Researcher: The target is a DUF1851 domain-containing protein from Micrococcales: MVEIADFEKIADVQPEVIDRFEGRIPDDIIELWRNYGYGTFGNGYFRVIDPVQYLDALGVEGLGKKTGDGVTVPVIATAMTDLITWEPNIGMANLRFRDEVVSGAGFEIKNVVAKLKRPRANSVVEAMNWAMYPEAVERYGVPEYGKSFTYVPLRSLGGPGTVETLKINETVTAMQLMIEMQGPIEH

The starting minibinder is: SKERLEEIARKLKKIADKHKRKGFTDEEIAEAPEILLPPENFKLEGGKLTLILEDDDGDDNYFTLFQN

Predicted complex (target, then binder):
Amino acid sequence: MVEIADFEKIADVQPEVIDRFEGRIPDDIIELWRNYGYGTFGNGYFRVIDPVQYLDALGVEGLGKKTGDGVTVPVIATAMTDLITWEPNIGMANLRFRDEVVSGAGFEIKNVVAKLKRPRANSVVEAMNWAMYPEAVERYGVPEYGKSFTYVPLRSLGGPGTVETLKINETVTAMQLMIEMQGPIEH
Amino acid sequence: SKERLEEIARKLKKIADKHKRKGFTDEEIAEAPEILLPPENFKLEGGKLTLILEDDDGDDNYFTLFQN
């Protein structure tokens, strides 16, 4: 069982969410939901979110239309408005809406947690799109659960993509609007 | 280019129309686009929400997103 020392719980994951996905997605995601619930870790950077809320709000098409027989499952949102999903043929993917890219093969929750205990692990910072986060937190604070940083203006609308342009917004709304403006990140 | 600006305005108009159909107030409808562009790109007066975009020549272009 992966230990997440700095987890701050917001709510239990509903049994019907667990029942819907158990046996269809990796067991470490199910264990995360059972043993921790919805909440935050990694100094508020990682947010364990309701996959049904995100699926309803964004849709399979909004998540990039890469679901085959399986279900794309939103698992973690980041404080920088990235969405980490499990996808049947890809594994864990990181949908980086601010940058309009997908990154990610090889993400496992246990590996992320282990690297967070080693604060000098630059590869985790880069792989998780974390590099700007410490300065963002110093300037603006840690966003509440359900809120996260976005560029205003978006880079796709001509913004410079700097920490000075970050604003804290409702995460699901920001993702919806970025998908509507930029299109889904197809992968 | 002006074609790009028109595309941005069209998409923001669609977003504003969706919120209006959901019964949001004029102020609430004006707030959602500010997730994408800063407040100086918008003007809300008398139930009219206007988008202001600068073109490559430095001139402002004005688009009505909605009007009550």
């Amino acid at each position: 069982m992966v230990e997440i020392a700095d987890f701050e719980k917001i709510a239990d994951v509903q049994p019907e969410v667990i029942d819907r996905f158990e046996g269809r997605i990796p067991d470490d995601i199910i264990e995360l939901w059972r043993n921790y619930g919805y909440g935050t870790f990694g100094n508020g950077y990682f947010r364990v979110i309701d996959p049904v809320q995100y699926l309803d709000a964004l849709g399979v098409e909004g998540l990039g239309k890469k679901t085959g027989d399986g279900v794309t499952v939103p698992v973690i949102a980041t404080a920088m408005t990235d969405l980490i999903t499990w996808e049947p043929n890809i594994g864990m993917a990181n949908l980086r809406f601010r940058d309009e890219v997908v990154s990610g093969a090889g993400f496992e929750i246990k590996n992320v947690v282990a690297k967070l205990k080693r604060p000098r692990a630059n590869s985790v910072v880069e792989a998780m799109n974390w590099a700007m986060y410490p300065e963002a937190v110093e300037r603006y604070g840690v966003p509440e659960y359900g809120k996260s940083f976005t560029y205003v203006p978006l880079r796709s609308l001509g913004g410079p993509g700097t920490v000075e342009t970050l604003k804290i917004n409702e995460t699901v709304t920001a993702m919806q609007l970025m998908i509507e403006m930029q299109g889904p990140i197809e992968h | 280019s002006k074609e790009r600006l028109e595309e941005i305005a069209r998409k923001l108009k669609k977003i504003a129309d969706k919120h209006k159909r959901k019964g949001f107030t004029d102020e609430e409808i004006a707030e959602a686009p500010e997730i994408l562009l800063p407040p100086e790109n918008f003007k809300l007066e008398g139930g009219k929400l206007t988008l202001i975009l600068e073109d490559d020549d430095g001139d402002d272009n004005y688009f009505t997103l909605f009007q009550n």

Modeller: All structures and binding effects discussed here are computed, not measured.

Researcher: The first mutant combines I35L and P38V. Binder I35, in helix 2, rests against target N169, T173, A174 and L177, while loop residue P38 meets target V152 and P153. What happens?

Modeller: Predicted affinity falls, so the starting design remains the parent, the best design so far. The mutant cannot be placed reliably on the target. Altered branching at 35 or the loss of proline's rigidity could be responsible.

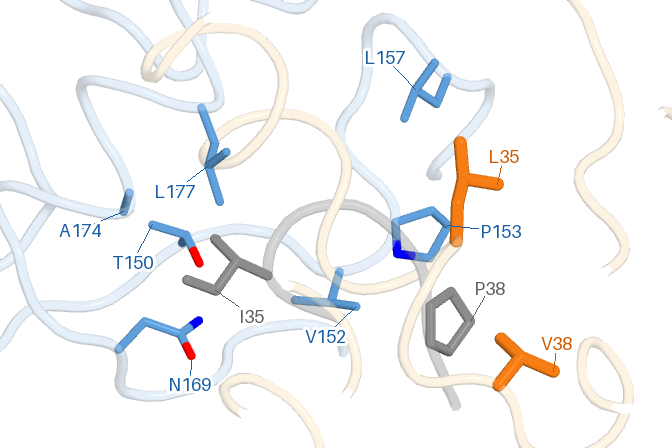
I35L and P38V are overlaid on the parent's pose near target V152, P153 and L177, with old side chains gray, new ones orange and target residues blue. Here and below, any dashes link polar atoms that lie close in one sampled model; the text follows the consensus of the predictions, so the two can differ.

Researcher: What about L36M with L37I? Binder L36 ends helix 2, shares a backbone hydrogen bond with target L154, and nestles against L154, L177 and M181. Binder L37, in the following loop, touches target L157.

Modeller: The pair is expected to reduce affinity and is dropped. Its binding geometry is uncertain. Both side chains stay hydrophobic, which suggests that shape matters at one position or both.

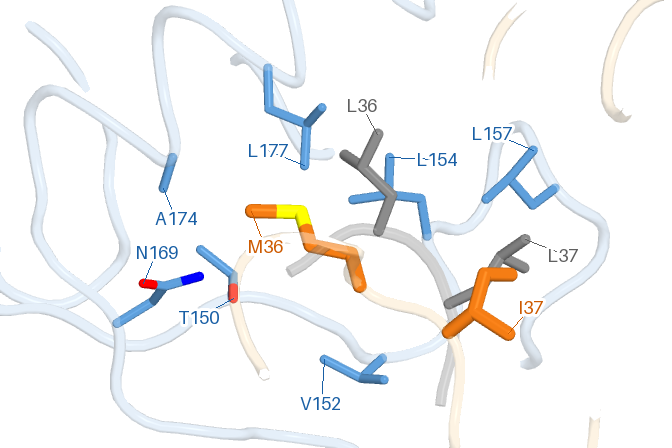
L36M and L37I are shown with target L154, L157 and L177.

Researcher: Suppose L36I comes with K11F. In binder helix 1, K11 lies against target M181 and hydrogen-bonds to its backbone.

Modeller: That ranks lower than the parent, with no dependable picture of the complex. Phenylalanine's side chain cannot donate a hydrogen bond, and isoleucine branches closer to the backbone than leucine, so either edit might contribute.

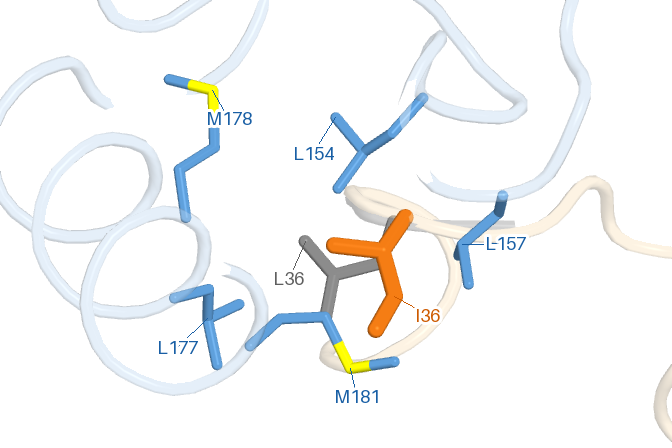
L36I appears among target L154, L177 and M181.

Researcher: And L36M with L37D, replacing the leucine that touches target L157 with aspartate?

Modeller: It is a predicted loss, and the new contacts are unresolved. A charge beside target L157 would plausibly be unfavorable, but both mutants edited at 37 also contain L36M, so the cause stays open.

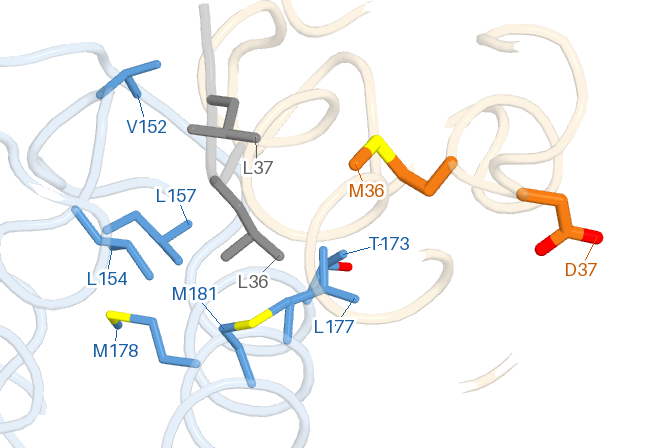
L36M and L37D are superimposed on the parent's pose beside target L154, L157 and L177.

Researcher: What does L36K do alone, at the position that meets target L154, L177 and M181?

Modeller: Predicted affinity falls. No trustworthy placement emerges, but this time the loss belongs to a single edit. Those nonpolar target residues probably offer lysine's charge nothing in exchange for the water it would shed.

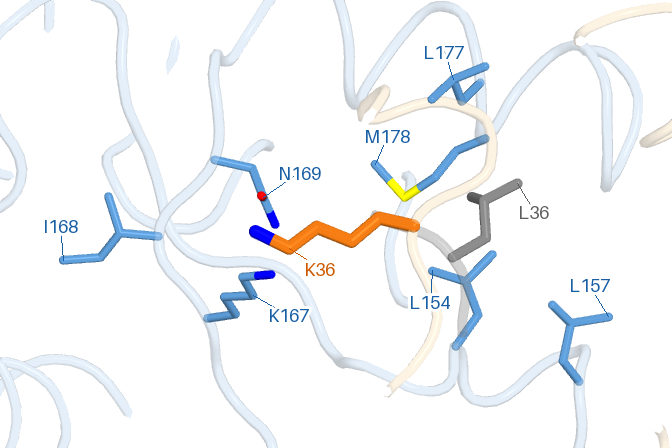
L36K is laid onto the parent's pose near target L154, L177 and M178.

Researcher: How about R4Q and I8L in helix 1? Binder R4 hydrogen-bonds to the backbone of target S156, and binder I8 leans on target L157.

Modeller: The mutant ranks lower, leaving the parent unchanged. How it would sit is unclear. Glutamine may be too short to reach target S156, or leucine may fit less well against L157.

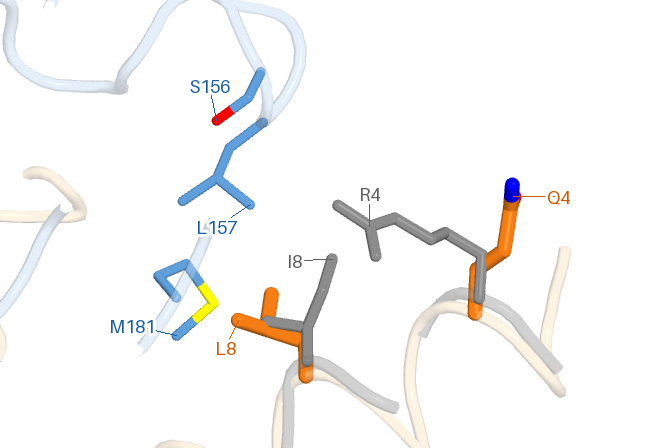
R4Q and I8L are drawn with target S156, L157 and M181.

Researcher: Take K11W by itself, replacing the lysine that bonds to the backbone of target M181.

Modeller: This edit is expected to reduce affinity. The modelled arrangement is too uncertain to read contacts from, but a rigid, bulky ring probably cannot reproduce the way lysine lies along M181 and reaches its backbone.

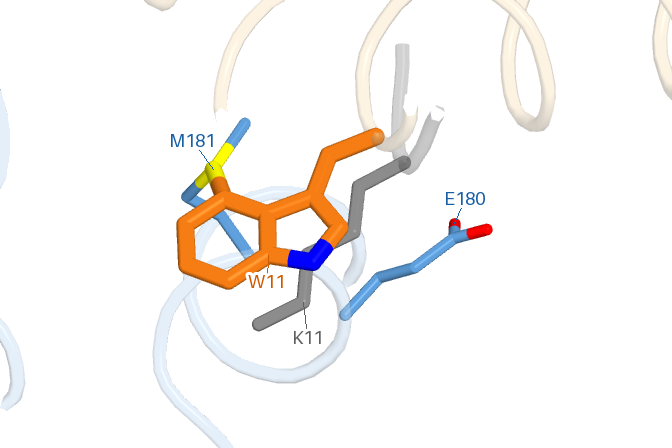
K11W is shown beside target E180 and M181.

Researcher: Next come R4F and E34Q. Binder R4 has that hydrogen bond to target S156, while E34, in helix 2, only grazes target V152.

Modeller: Predicted affinity rises sharply, and this mutant becomes the parent. Binder F4 just brushes target S156, and Q34 stays at the fringe of target V152, so these contacts do not explain so large a gain. The arginine's hydrogen bond appears dispensable here, but neither edit can take the credit alone.

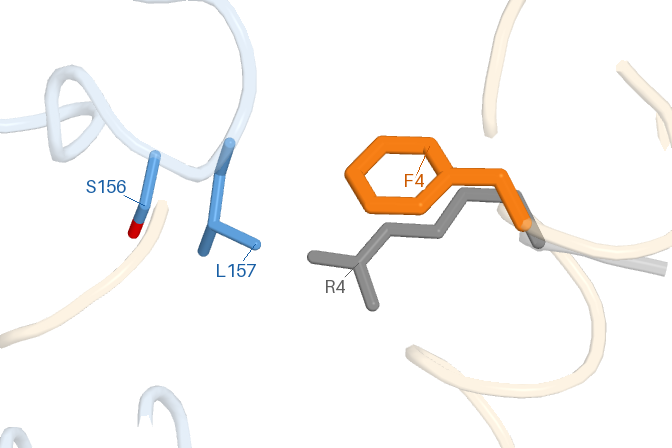
R4F appears next to target S156 and L157.

Researcher: On that parent, what do P33L and D56E do? Binder P33 is in helix 2 and D56 is in a loop, and neither keeps contact with the target.

Modeller: They bring a predicted gain, and both are carried forward. Neither new residue engages the target steadily, but the interface shifts. Binder F4 settles against target L157, and binder K18 forms a salt bridge with target E180, as it does in the starting design. Meanwhile, binder I15 loses target L177 and binder L36 loses target M178. Replacing a helical proline might adjust how the binder sits, though D56E could also matter.

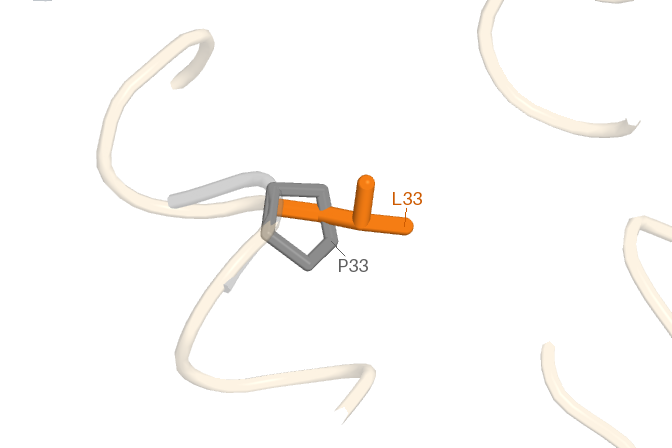
P33L is shown with no target residue near enough to draw.

Researcher: What if I35V shortens the side chain touching target N169, T173, A174 and L177?

Modeller: Predicted affinity is essentially unchanged, so the parent keeps I35. Valine gives up target T173 but retains the other contacts, suggesting that a smaller, similarly branched hydrophobic residue is enough.

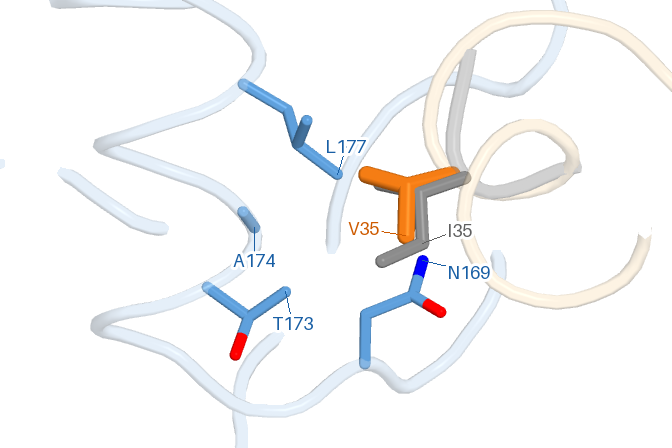
I35V is drawn with target N169, T173, A174 and L177.

Researcher: Consider K11W with L36N. In this parent, K11 still bonds to target M181, and L36 still sits against target L154, L177 and M181.

Modeller: The predicted loss is large, and no convincing bound arrangement remains. K11W is already unfavorable alone in the starting design, and asparagine probably adds a cost by bringing a short polar side chain to a hydrophobic patch. Their shares cannot be separated.

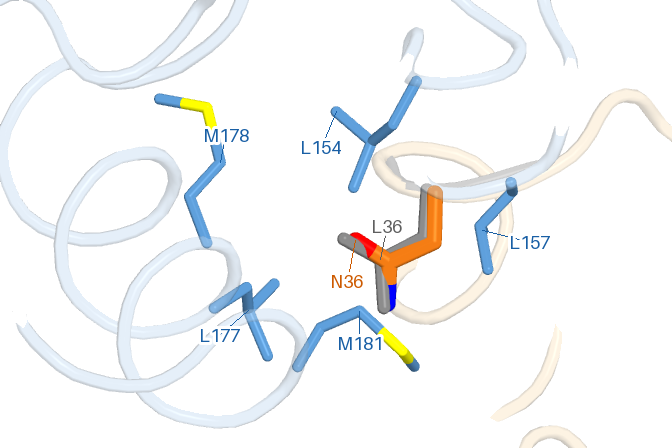
L36N is shown amid target L154, L177 and M181.

Researcher: Binder I8 now touches both L157 and M181 on the target. How does I8H fare?

Modeller: It ranks about level with the parent and is not adopted. Histidine keeps both contacts, although binder F4 loses its contact with target L157. The ring can apparently cover much the same surface as isoleucine.

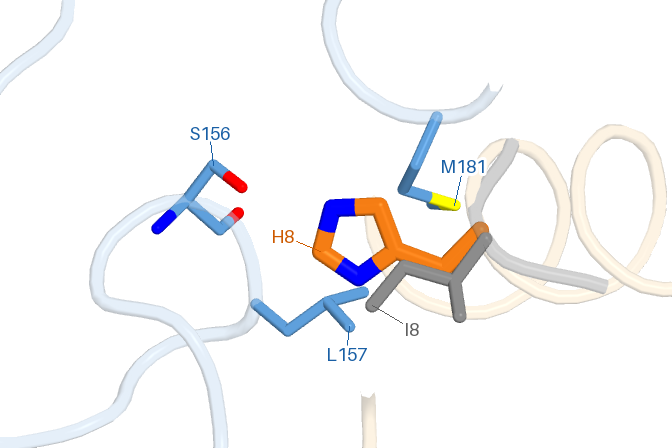
I8H appears with target S156, L157 and M181.

Researcher: And I8F together with P38I, which replaces the loop proline lying against target V152 and P153?

Modeller: Predicted affinity falls steeply, and the binder's position becomes uncertain. Since histidine is tolerated at 8, a ring as such is unlikely to be the problem. Phenylalanine's greater size or the missing proline could be. Both mutants lacking P38 rank lower, but each carries a second edit.

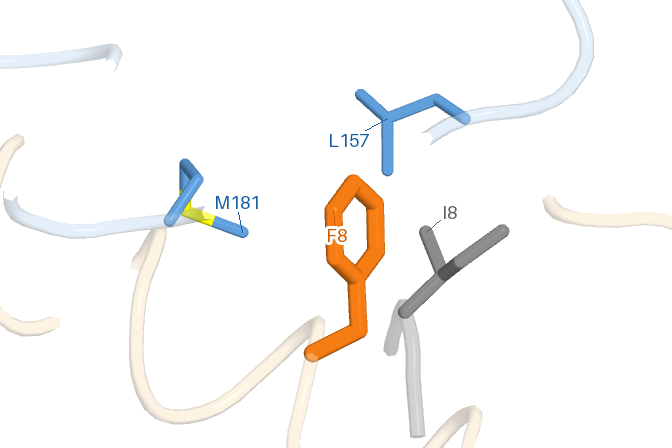
I8F is drawn beside target L157 and M181.

Researcher: What about K11L, given that the lysine both contacts target M181 and hydrogen-bonds to its backbone?

Modeller: It is expected to reduce affinity, so K11 stays. Leucine still rests on target M181, but the hydrogen bond is gone. Together with the aromatic replacements, this suggests that nonpolar contact alone cannot substitute for lysine's flexible reach and amino group.

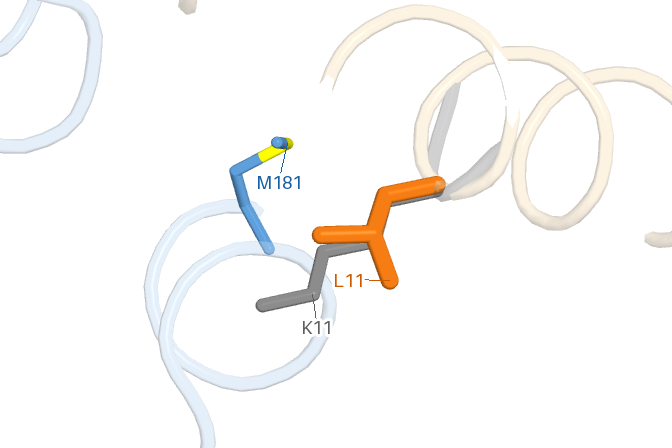
K11L is shown against target M181.

Researcher: Binder A32, in helix 2, makes only glancing contact with target L177. What does A32R do?

Modeller: It is expected to enhance affinity, and the mutant becomes the parent. Arginine skims target T173, Q176 and L177, while binder I8 loses contact with target M181. A long side chain with a charged tip may suit this partly polar edge, but such light contacts do not establish the reason.

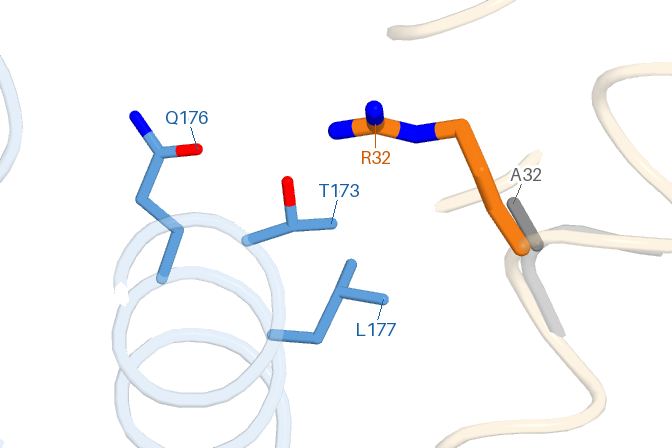
A32R appears near target T173, Q176 and L177.

Researcher: Which design is best overall?

Modeller: The one carrying R4F, A32R, P33L, E34Q and D56E ranks far higher than the start, and its interface is predicted with confidence. Its sequence is: SKEFLEEIARKLKKIADKHKRKGFTDEEIAERLQILLPPENFKLEGGKLTLILEDEDGDDNYFTLFQN

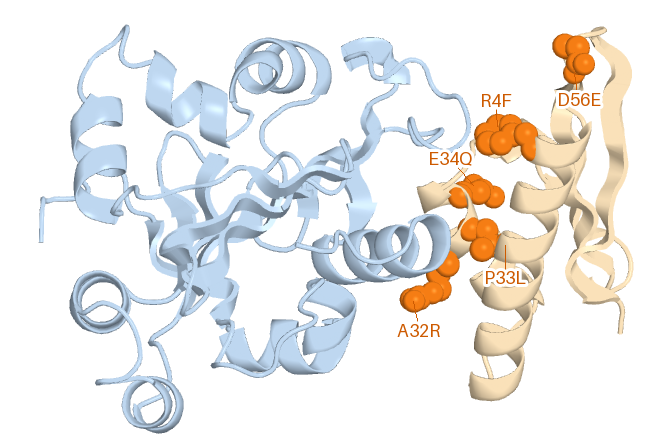
The final complex shows the target in pale blue and the binder in pale orange, with side chains that differ from the start as orange spheres.

Researcher: What does this target want from a binder?

Modeller: The predictions favor hydrophobic cover over target L154, L157, L177 and M181. Binder L36 is central, combining nonpolar contact with a backbone hydrogen bond to target L154. Binder F4, I8 and L37 cover target L157, binder L12 and I15 meet target M181, and binder P38 fits against target V152 and P153. Position 35 accepts isoleucine or valine, and position 8 isoleucine or histidine. Lysines supply the polar links, from binder K11 to the backbone of target M181 and from binder K18 to target E180.

The predicted gains come from the margins of the interface or beyond: R32 alone, F4 with Q34, and L33 with E56. In the center, the predictions favor keeping the existing residues. They argue against lysine at 36 and against leucine or tryptophan at 11. Other replacements of L36, L37 or P38 also look risky, even hydrophobic ones, although that evidence comes only from paired edits.